A helical minibinder against an archaeal DUF5658 protein

A proline sits within a helix of the target, its nonpolar ring flanked by isoleucines and followed by a lysine. It belongs to a broad, mostly helical site on an archaeal DUF5658 domain-containing protein, and our binder is an 89-residue miniprotein with four helices.

Target sequence: MGLEDFIEARKDFIKDNKNLFIFLCAATALDAVTTYIGVKIVGIDSELYAPARGAFEIFGPEIGVFGLSAAYIYASAALAGNIERFTGFSSRVAGTIFAIPKAIGAAANTVTLATAVYTIYNAGLTLPQILEYLAK

Starting binder: MKKKFKKLVEAFLEAEFDNNIFKNILEKALDDDDDDEDESPFVRLLKFALKKNGKLKDSVEDVLEAQSDFEKAVIEAVLDMVEEYADDD

A model of the two together, with the target as the first chain:
């Protein structure tokens, strides 16, 4: 087994599952953008999973968030293709498993961000109070 | 073999669902721990808003519970799909 076979399995996945790959990319991108918004609002120290936190500290949030997302897309396609080659397990099913948490993560980020904004808006705080609190 | 693979898929999905930054921000804001040394101003503002209006706290908890219930339902659906296709071996 060589590196060329590994790369070729990823290309086979993309070719065979074009619409799924587009969905994976879109879902991962939306998850990355919403995560980036969160990182910019609260900073890197709020990130709870250790590998992501390390990448954010070393490379900054832009490269950390979007670099990890690009790596996820590449690795997911490669794994889905190689799983099919070596086990026969459907690359469409494997690719779906990789895409689902990103689609749900993007939706969840949106809902919980909206909830946070709603909470602040409905707490009865004036803009000067909000700004005073954020200045601390 | 099939049981081990389903368990791996389940663990993967749970880990990915736990990596939601705004879910973690809201959970931290609901935590009564008064350690404010490293908290962002945004988390401190959320904590203040939640203390000011207890009904908002209930609403945030309801949203997080609904999200958790939805995530569990998704995991179950994915595991059913895996079982269907894993039997093709």
């Amino acid at each position: 087994m060589g590196l060329e076979d590994f790369i070729e399995a990823r290309k086979d996945f993309i070719k065979d599952n074009k619409n799924l790959f587009i969905f994976l990319c879109a879902a991962t991108a939306l998850d990355a953008v919403t995560t980036y918004i969160g990182v910019k609002i609260v900073g890197i120290d709020s990130e709870l999973y250790a590998p992501a936190r390390g990448a954010f500290e070393i490379f900054g949030p832009e490269i950390g968030v979007f670099g990890l997302s690009a790596a996820y897309i590449y690795a997911s396609a490669a794994l889905a293709g190689n799983i099919e080659r070596f086990t026969g397990f459907s690359s469409r099913v494997a690719g779906t498993i990789f895409a689902i948490p990103k689609a749900i993560g993007a939706a969840a980020n949106t809902v919980t961000l909206a909830t946070a904004v709603y909470t602040i808006y409905n707490a009865g705080l004036t803009l000067p109070q909000i700004l005073e609190y954020l200045a601390k | 073999m099939k049981k081990k693979f389903k368990k791996l898929v389940e663990a993967f999905l749970e880990a990915e669902f736990d990596n939601n930054i705004f879910k973690n921000i809201l959970e931290k804001a609901l935590d009564d721990d008064d350690d404010d040394e490293d908290e962002s101003p945004f988390v401190r503002l959320l904590k203040f808003a939640l203390k000011k209006n207890g009904k908002l706290k209930d609403s945030v908890e309801d949203v997080l519970e609904a999200q958790s219930d939805f995530e569990k339902a998704v995991i179950e659906a994915v595991l059913d799909m895996v079982e269907e296709y894993a039997d093709d071996d």

All structures here are computed, so every effect on binding is a prediction rather than a measurement. Each variant is made from the best design so far, called the parent, and compared with it. Changes always refer to binder residues.

We begin in helix 1 with Phe5Leu and Leu13Arg. Phe5 rests on the target's Phe89, and Leu13 on that proline, Pro101. The variant scores far below the parent. Leu5 still reaches Phe89, but Arg13 finds no steady partner. A charged group probably suits this nonpolar patch poorly, though the smaller side chain at position 5 may share the blame.

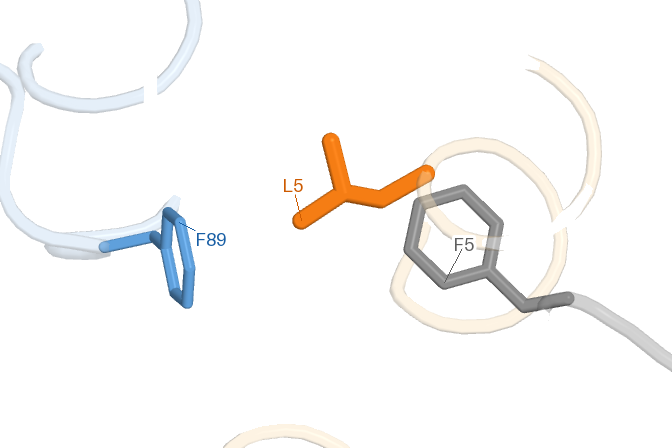
Phe5Leu beside target Phe89, with the old binder laid onto the new pose; in close-ups the old side chain is gray, the new one orange and the target's residues blue. Throughout, dashed lines are the polar contacts of just the one model drawn; a bond that most other predictions lack is treated as absent in the text.

Next, Leu13Arg is paired with Phe70Trp, replacing a helix 4 ring that touches target Ile104. The modelled interaction gets weaker. Trp70 lies against the target's Ala107 instead, and Arg13 again lacks a stable contact. Suspicion falls on the shared arginine, but it is never tested alone.

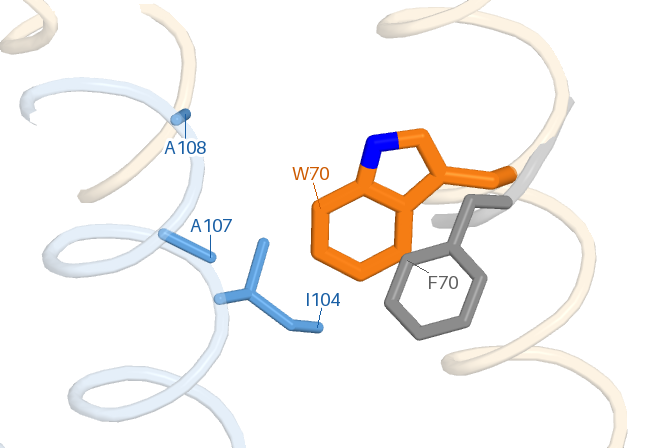
Phe70Trp with target Ile104, Ala107 and Ala108.

Phe12Tyr and Glu16Gln come together. Phe12 nestles among the target's Tyr72, Ile97, Phe98 and Pro101, while Glu16 touches Pro101 and forms a salt bridge with Lys102. The pair is predicted to be tolerated, without gain. Tyr12 trades its packing for a hydrogen bond to Tyr72, and Gln16 keeps only Pro101. Either the salt bridge matters little or new contacts offset its loss.

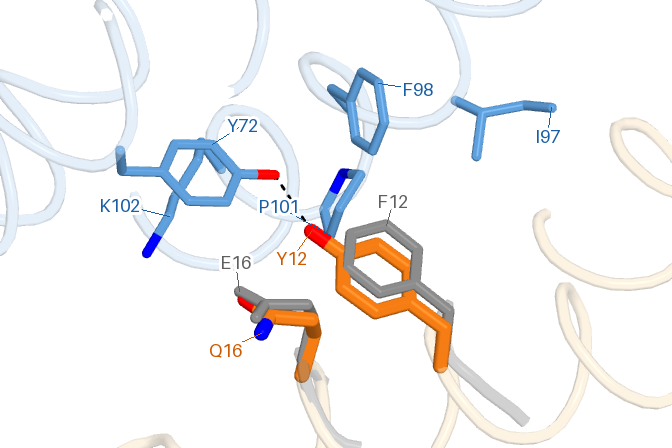
Phe12Tyr and Glu16Gln with target Tyr72, Ile97, Phe98, Pro101 and Lys102.

Val74Thr puts a hydroxyl on a helix 4 residue that meets target Ile104. The ranking hardly moves. Threonine has nearly the shape of valine, which likely explains why it keeps the contact.

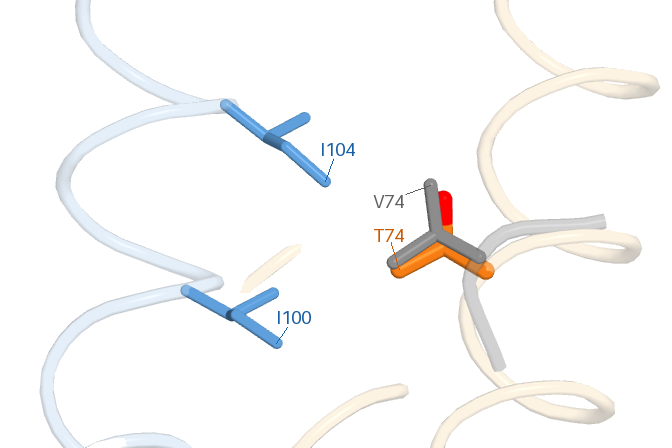
Val74Thr with target Ile100 and Ile104.

In helix 3, Ala49Tyr enlarges a residue facing the target's Thr119. This change is predicted to be damaging. The ring lands on target Ala123, and binder Phe48 and Leu56 lose their respective contacts with Leu125 and Ala123. A long, rigid side chain seems to crowd its neighbors here.

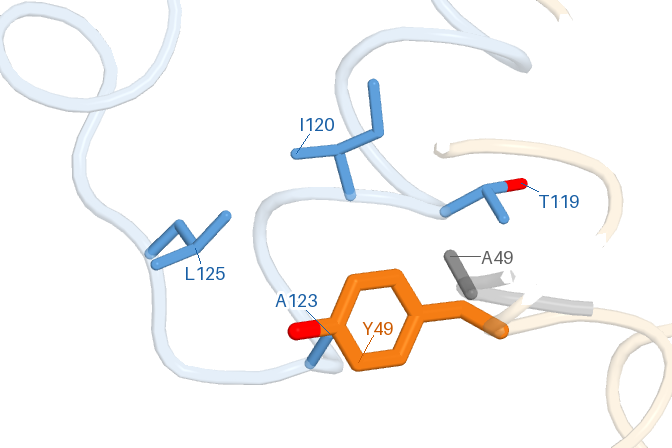
Ala49Tyr with target Thr119, Ile120, Ala123 and Leu125.

Leu13Pro alters the residue on target Pro101, while Lys23Leu replaces a helix 2 lysine that only grazes Thr112. The variant ranks far worse, and its placement on the target is too uncertain to read contacts from. Proline lacks the backbone NH that a helix needs and may distort helix 1, although Leu23 cannot be cleared.

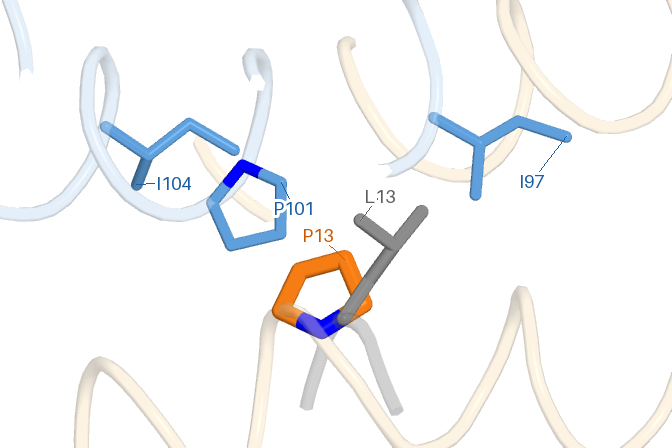
Leu13Pro with target Ile97, Pro101 and Ile104.

Leu13Tyr changes the same Pro101 contact, accompanied by Phe48Ala, which removes a helix 3 ring lying on target Leu125 and Tyr133. This variant scores above the parent, and both changes are carried forward. Tyr13 spreads over the target's Ile97, Ile100 and Pro101 and hydrogen bonds to the Ile97 backbone, while Ala48 retains only Tyr133. A ring that covers nonpolar surface and anchors its polar tip is an attractive explanation, but the two effects cannot be separated.

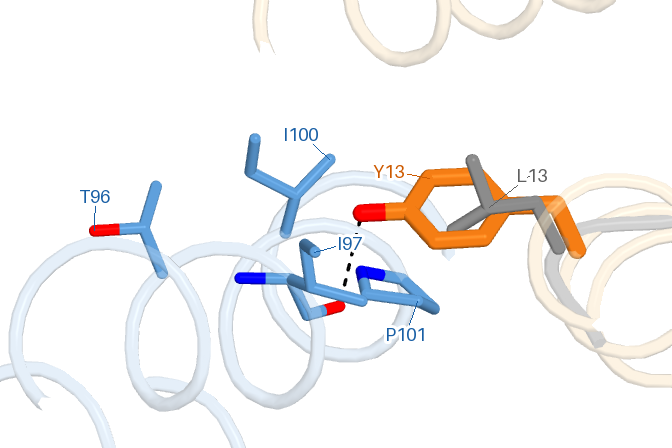
Leu13Tyr with target Thr96, Ile97, Ile100 and Pro101.

Leu26Asn makes a helix 2 residue polar where it meets target Thr112, Thr115 and Ala116. The modelled interaction stays about as strong. Asn26 hydrogen bonds to the Thr112 backbone, perhaps repaying the lost packing.

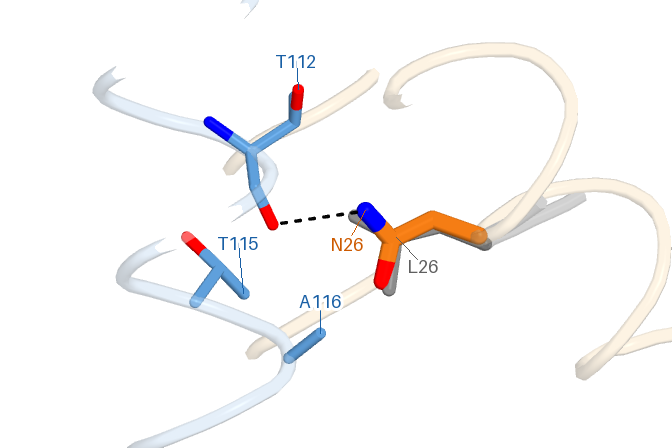
Leu26Asn with target Thr112, Thr115 and Ala116.

Phe12Asn and Phe22Met remove two rings. Phe12 now touches the target's Tyr72, Phe98 and Pro101, and Phe22, in helix 2, sits among Ile37, Gly38, Ile41, Asn109, Thr112 and Leu113. The variant ranks level with the parent. Asn12 hydrogen bonds to Tyr72, as tyrosine did, and Met22 keeps Asn109, Thr112 and Leu113. Neither ring appears indispensable.

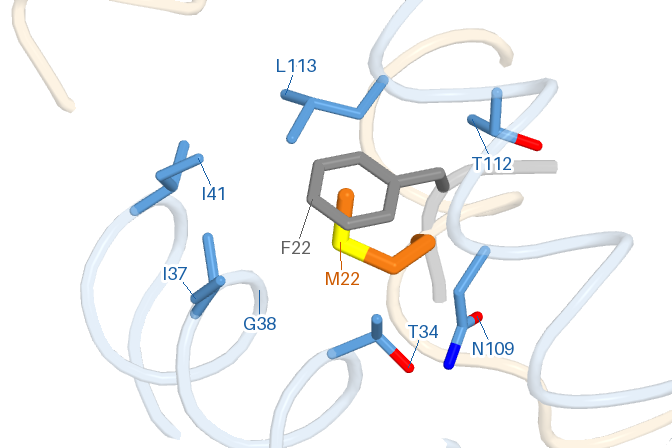
Phe22Met with target Ile37, Gly38, Ile41, Asn109, Thr112 and Leu113.

Ala49Leu returns to the alanine on target Thr119. The change is predicted to be neutral. Leu49 adds the target's Ile120 and Ala123, but binder Leu45 loses Ile130 and Leu134. Leucine apparently fits more easily than tyrosine, yet gains here seem to cost contacts nearby.

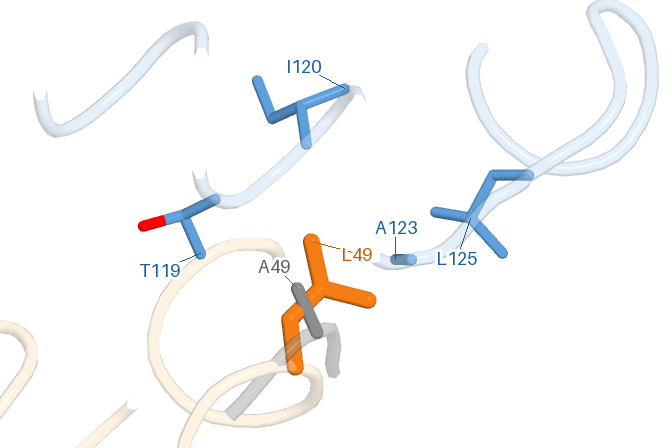
Ala49Leu with target Thr119, Ile120, Ala123 and Leu125.

Phe22Ile changes only the ring lodged between the target helices bearing Gly38 and Leu113. It scores much like the parent. Ile22 gives up target Ile37 and Ile41, picks up Thr35 and keeps the rest. Together with methionine, this suggests that a sizeable hydrophobic side chain is enough.

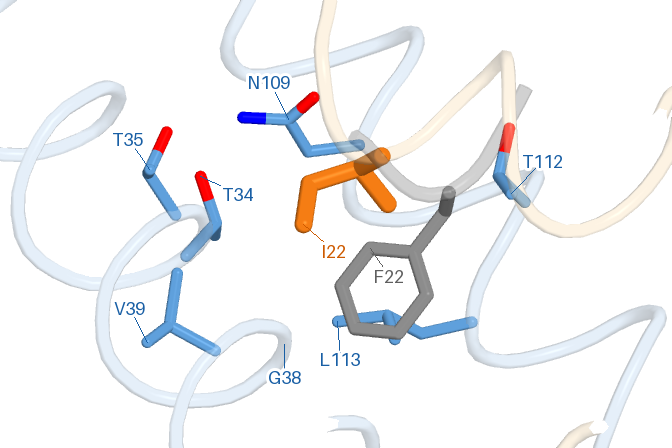
Phe22Ile with target Thr35, Gly38, Asn109, Thr112 and Leu113.

Ser59Ile alters a helix 4 residue with no consistent target contact. The change is predicted to be advantageous and joins the parent. Ile59 merely brushes target Tyr118, while elsewhere binder Ile21 regains Thr35 and Arg44 meets Lys136. These contacts do not readily explain the gain; better packing within the binder is one possibility.

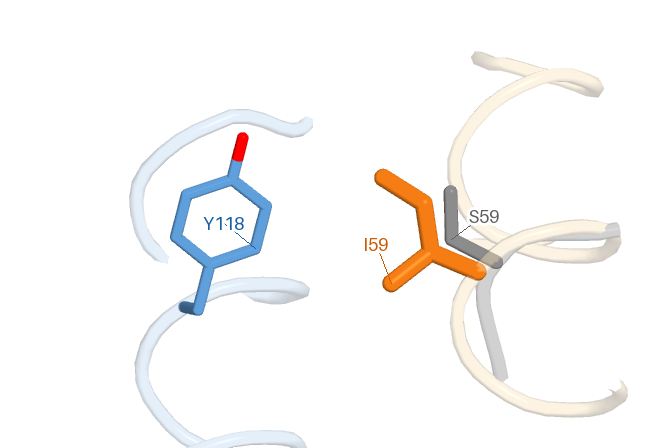
Ser59Ile with target Tyr118.

At the start of helix 2, Ile21Tyr replaces a side chain fitted against the target's Thr35, Gly38, Val39 and Tyr49. The variant ranks worse. Tyr21 reaches target Leu48 and hydrogen bonds to the Gly43 backbone, but it leaves Thr35, and binder Phe22 loses Ile41. The compact isoleucine probably fits better, and new hydrogen bonds do not guarantee a better prediction.

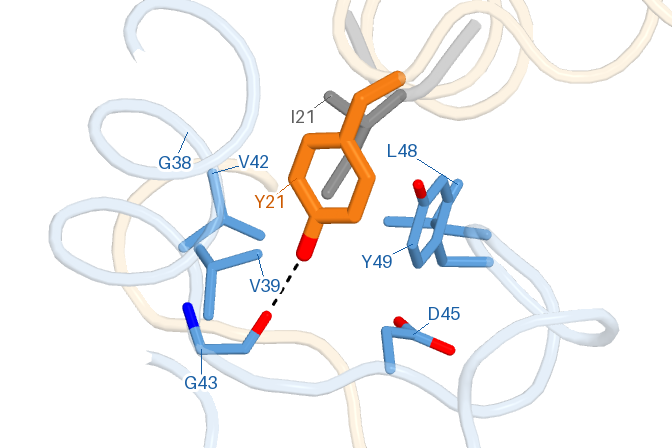
Ile21Tyr with target Gly38, Val39, Gly43, Leu48 and Tyr49.

Now take Leu45Phe with Val78Ala. Leu45, in helix 3, contacts target Ile120, Ile130, Tyr133 and Leu134; Val78, in helix 4, lightly touches Ile97 and Ile100. The modelled interaction gets much weaker. Phe45 keeps only Tyr133 and adds Leu125, Ala78 has no steady partner, and binder Pro41 and Ala49 lose their contacts. The flat ring may unseat helix 3, or the alanine may leave a cavity, or both.

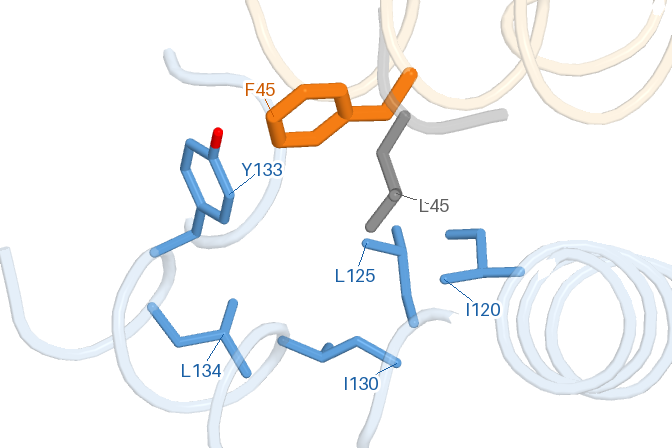
Leu45Phe with target Ile120, Leu125, Ile130, Tyr133 and Leu134.

Arg44Met removes a charge from helix 3 where it lies against the target's terminal Lys136. The ranking is essentially unchanged. Met44 settles on target Tyr133, and binder Pro41 loses Leu134. This edge position seems not to need its charge.

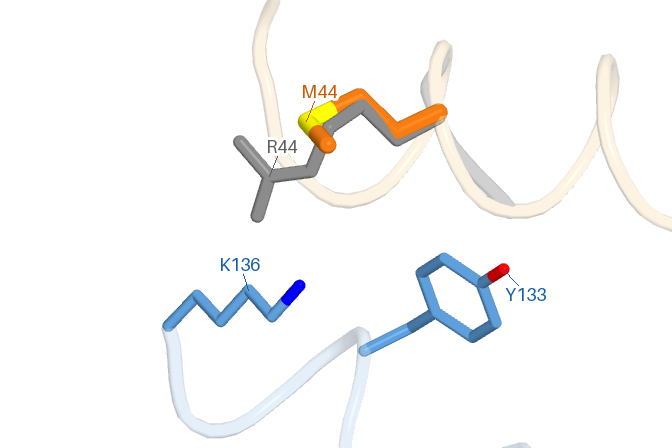
Arg44Met with target Tyr133 and Lys136.

Asn20Leu sits in the loop between helices 1 and 2, where the asparagine hydrogen bonds to target Asn109. The variant ranks better and becomes the parent. Leu20 lies on the target's Gly105, binder Asn19 gains a hydrogen bond to the Ala50 backbone, and Val78 packs against Ile100. Glycine leaves a hollow on a helix surface, and covering it with leucine plausibly outweighs the lost bond.

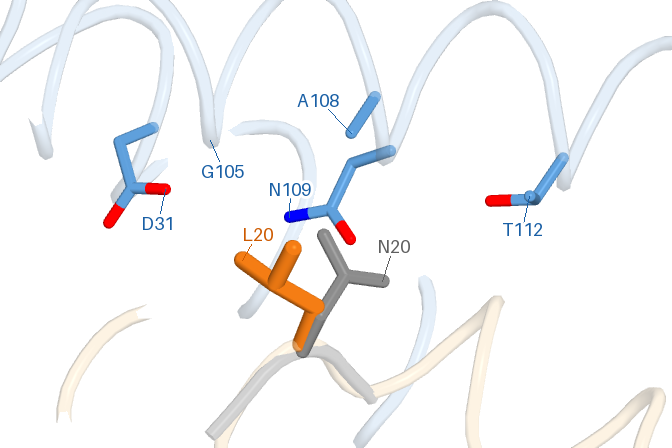
Asn20Leu with target Asp31, Gly105, Ala108, Asn109 and Thr112.

The best design therefore carries Leu13Tyr, Asn20Leu, Phe48Ala and Ser59Ile. It ranks far better than the start, and its interface is predicted with confidence.

Final binder: MKKKFKKLVEAFYEAEFDNLIFKNILEKALDDDDDDEDESPFVRLLKAALKKNGKLKDIVEDVLEAQSDFEKAVIEAVLDMVEEYADDD

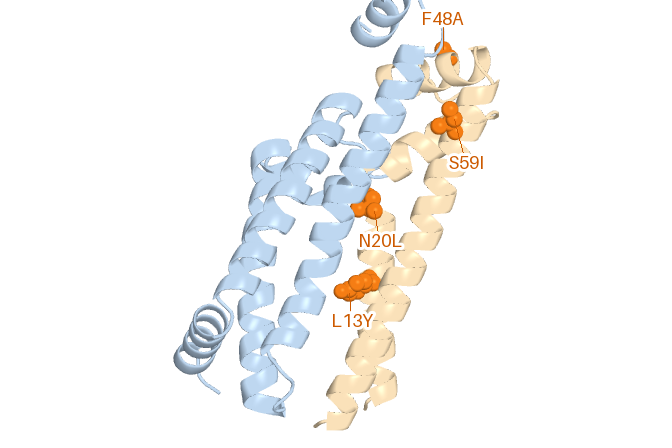
The whole final complex, with the target pale blue, the binder pale orange and side chains that differ from the start as orange spheres.

For this target, the predictions favor broad hydrophobic coverage with well-fitted side chains. On the binder, they favor tyrosine at 13 over the target's Ile97 and Pro101 (tested only with alanine at 48), leucine at 20 over Gly105, isoleucine at 21 beside Gly38, and a sizeable nonpolar residue at 22 against Leu113. They also favor keeping Leu45 among the target's Ile120, Ile130 and Leu134, together with binder Val78, and placing isoleucine at 59, for unclear reasons. Binder positions 12, 16, 26, 44 and 74 appear more forgiving. The predictions argue against tyrosine at 21 or 49 and, on evidence from paired changes only, against arginine or proline at 13 and phenylalanine at 45 combined with alanine at 78.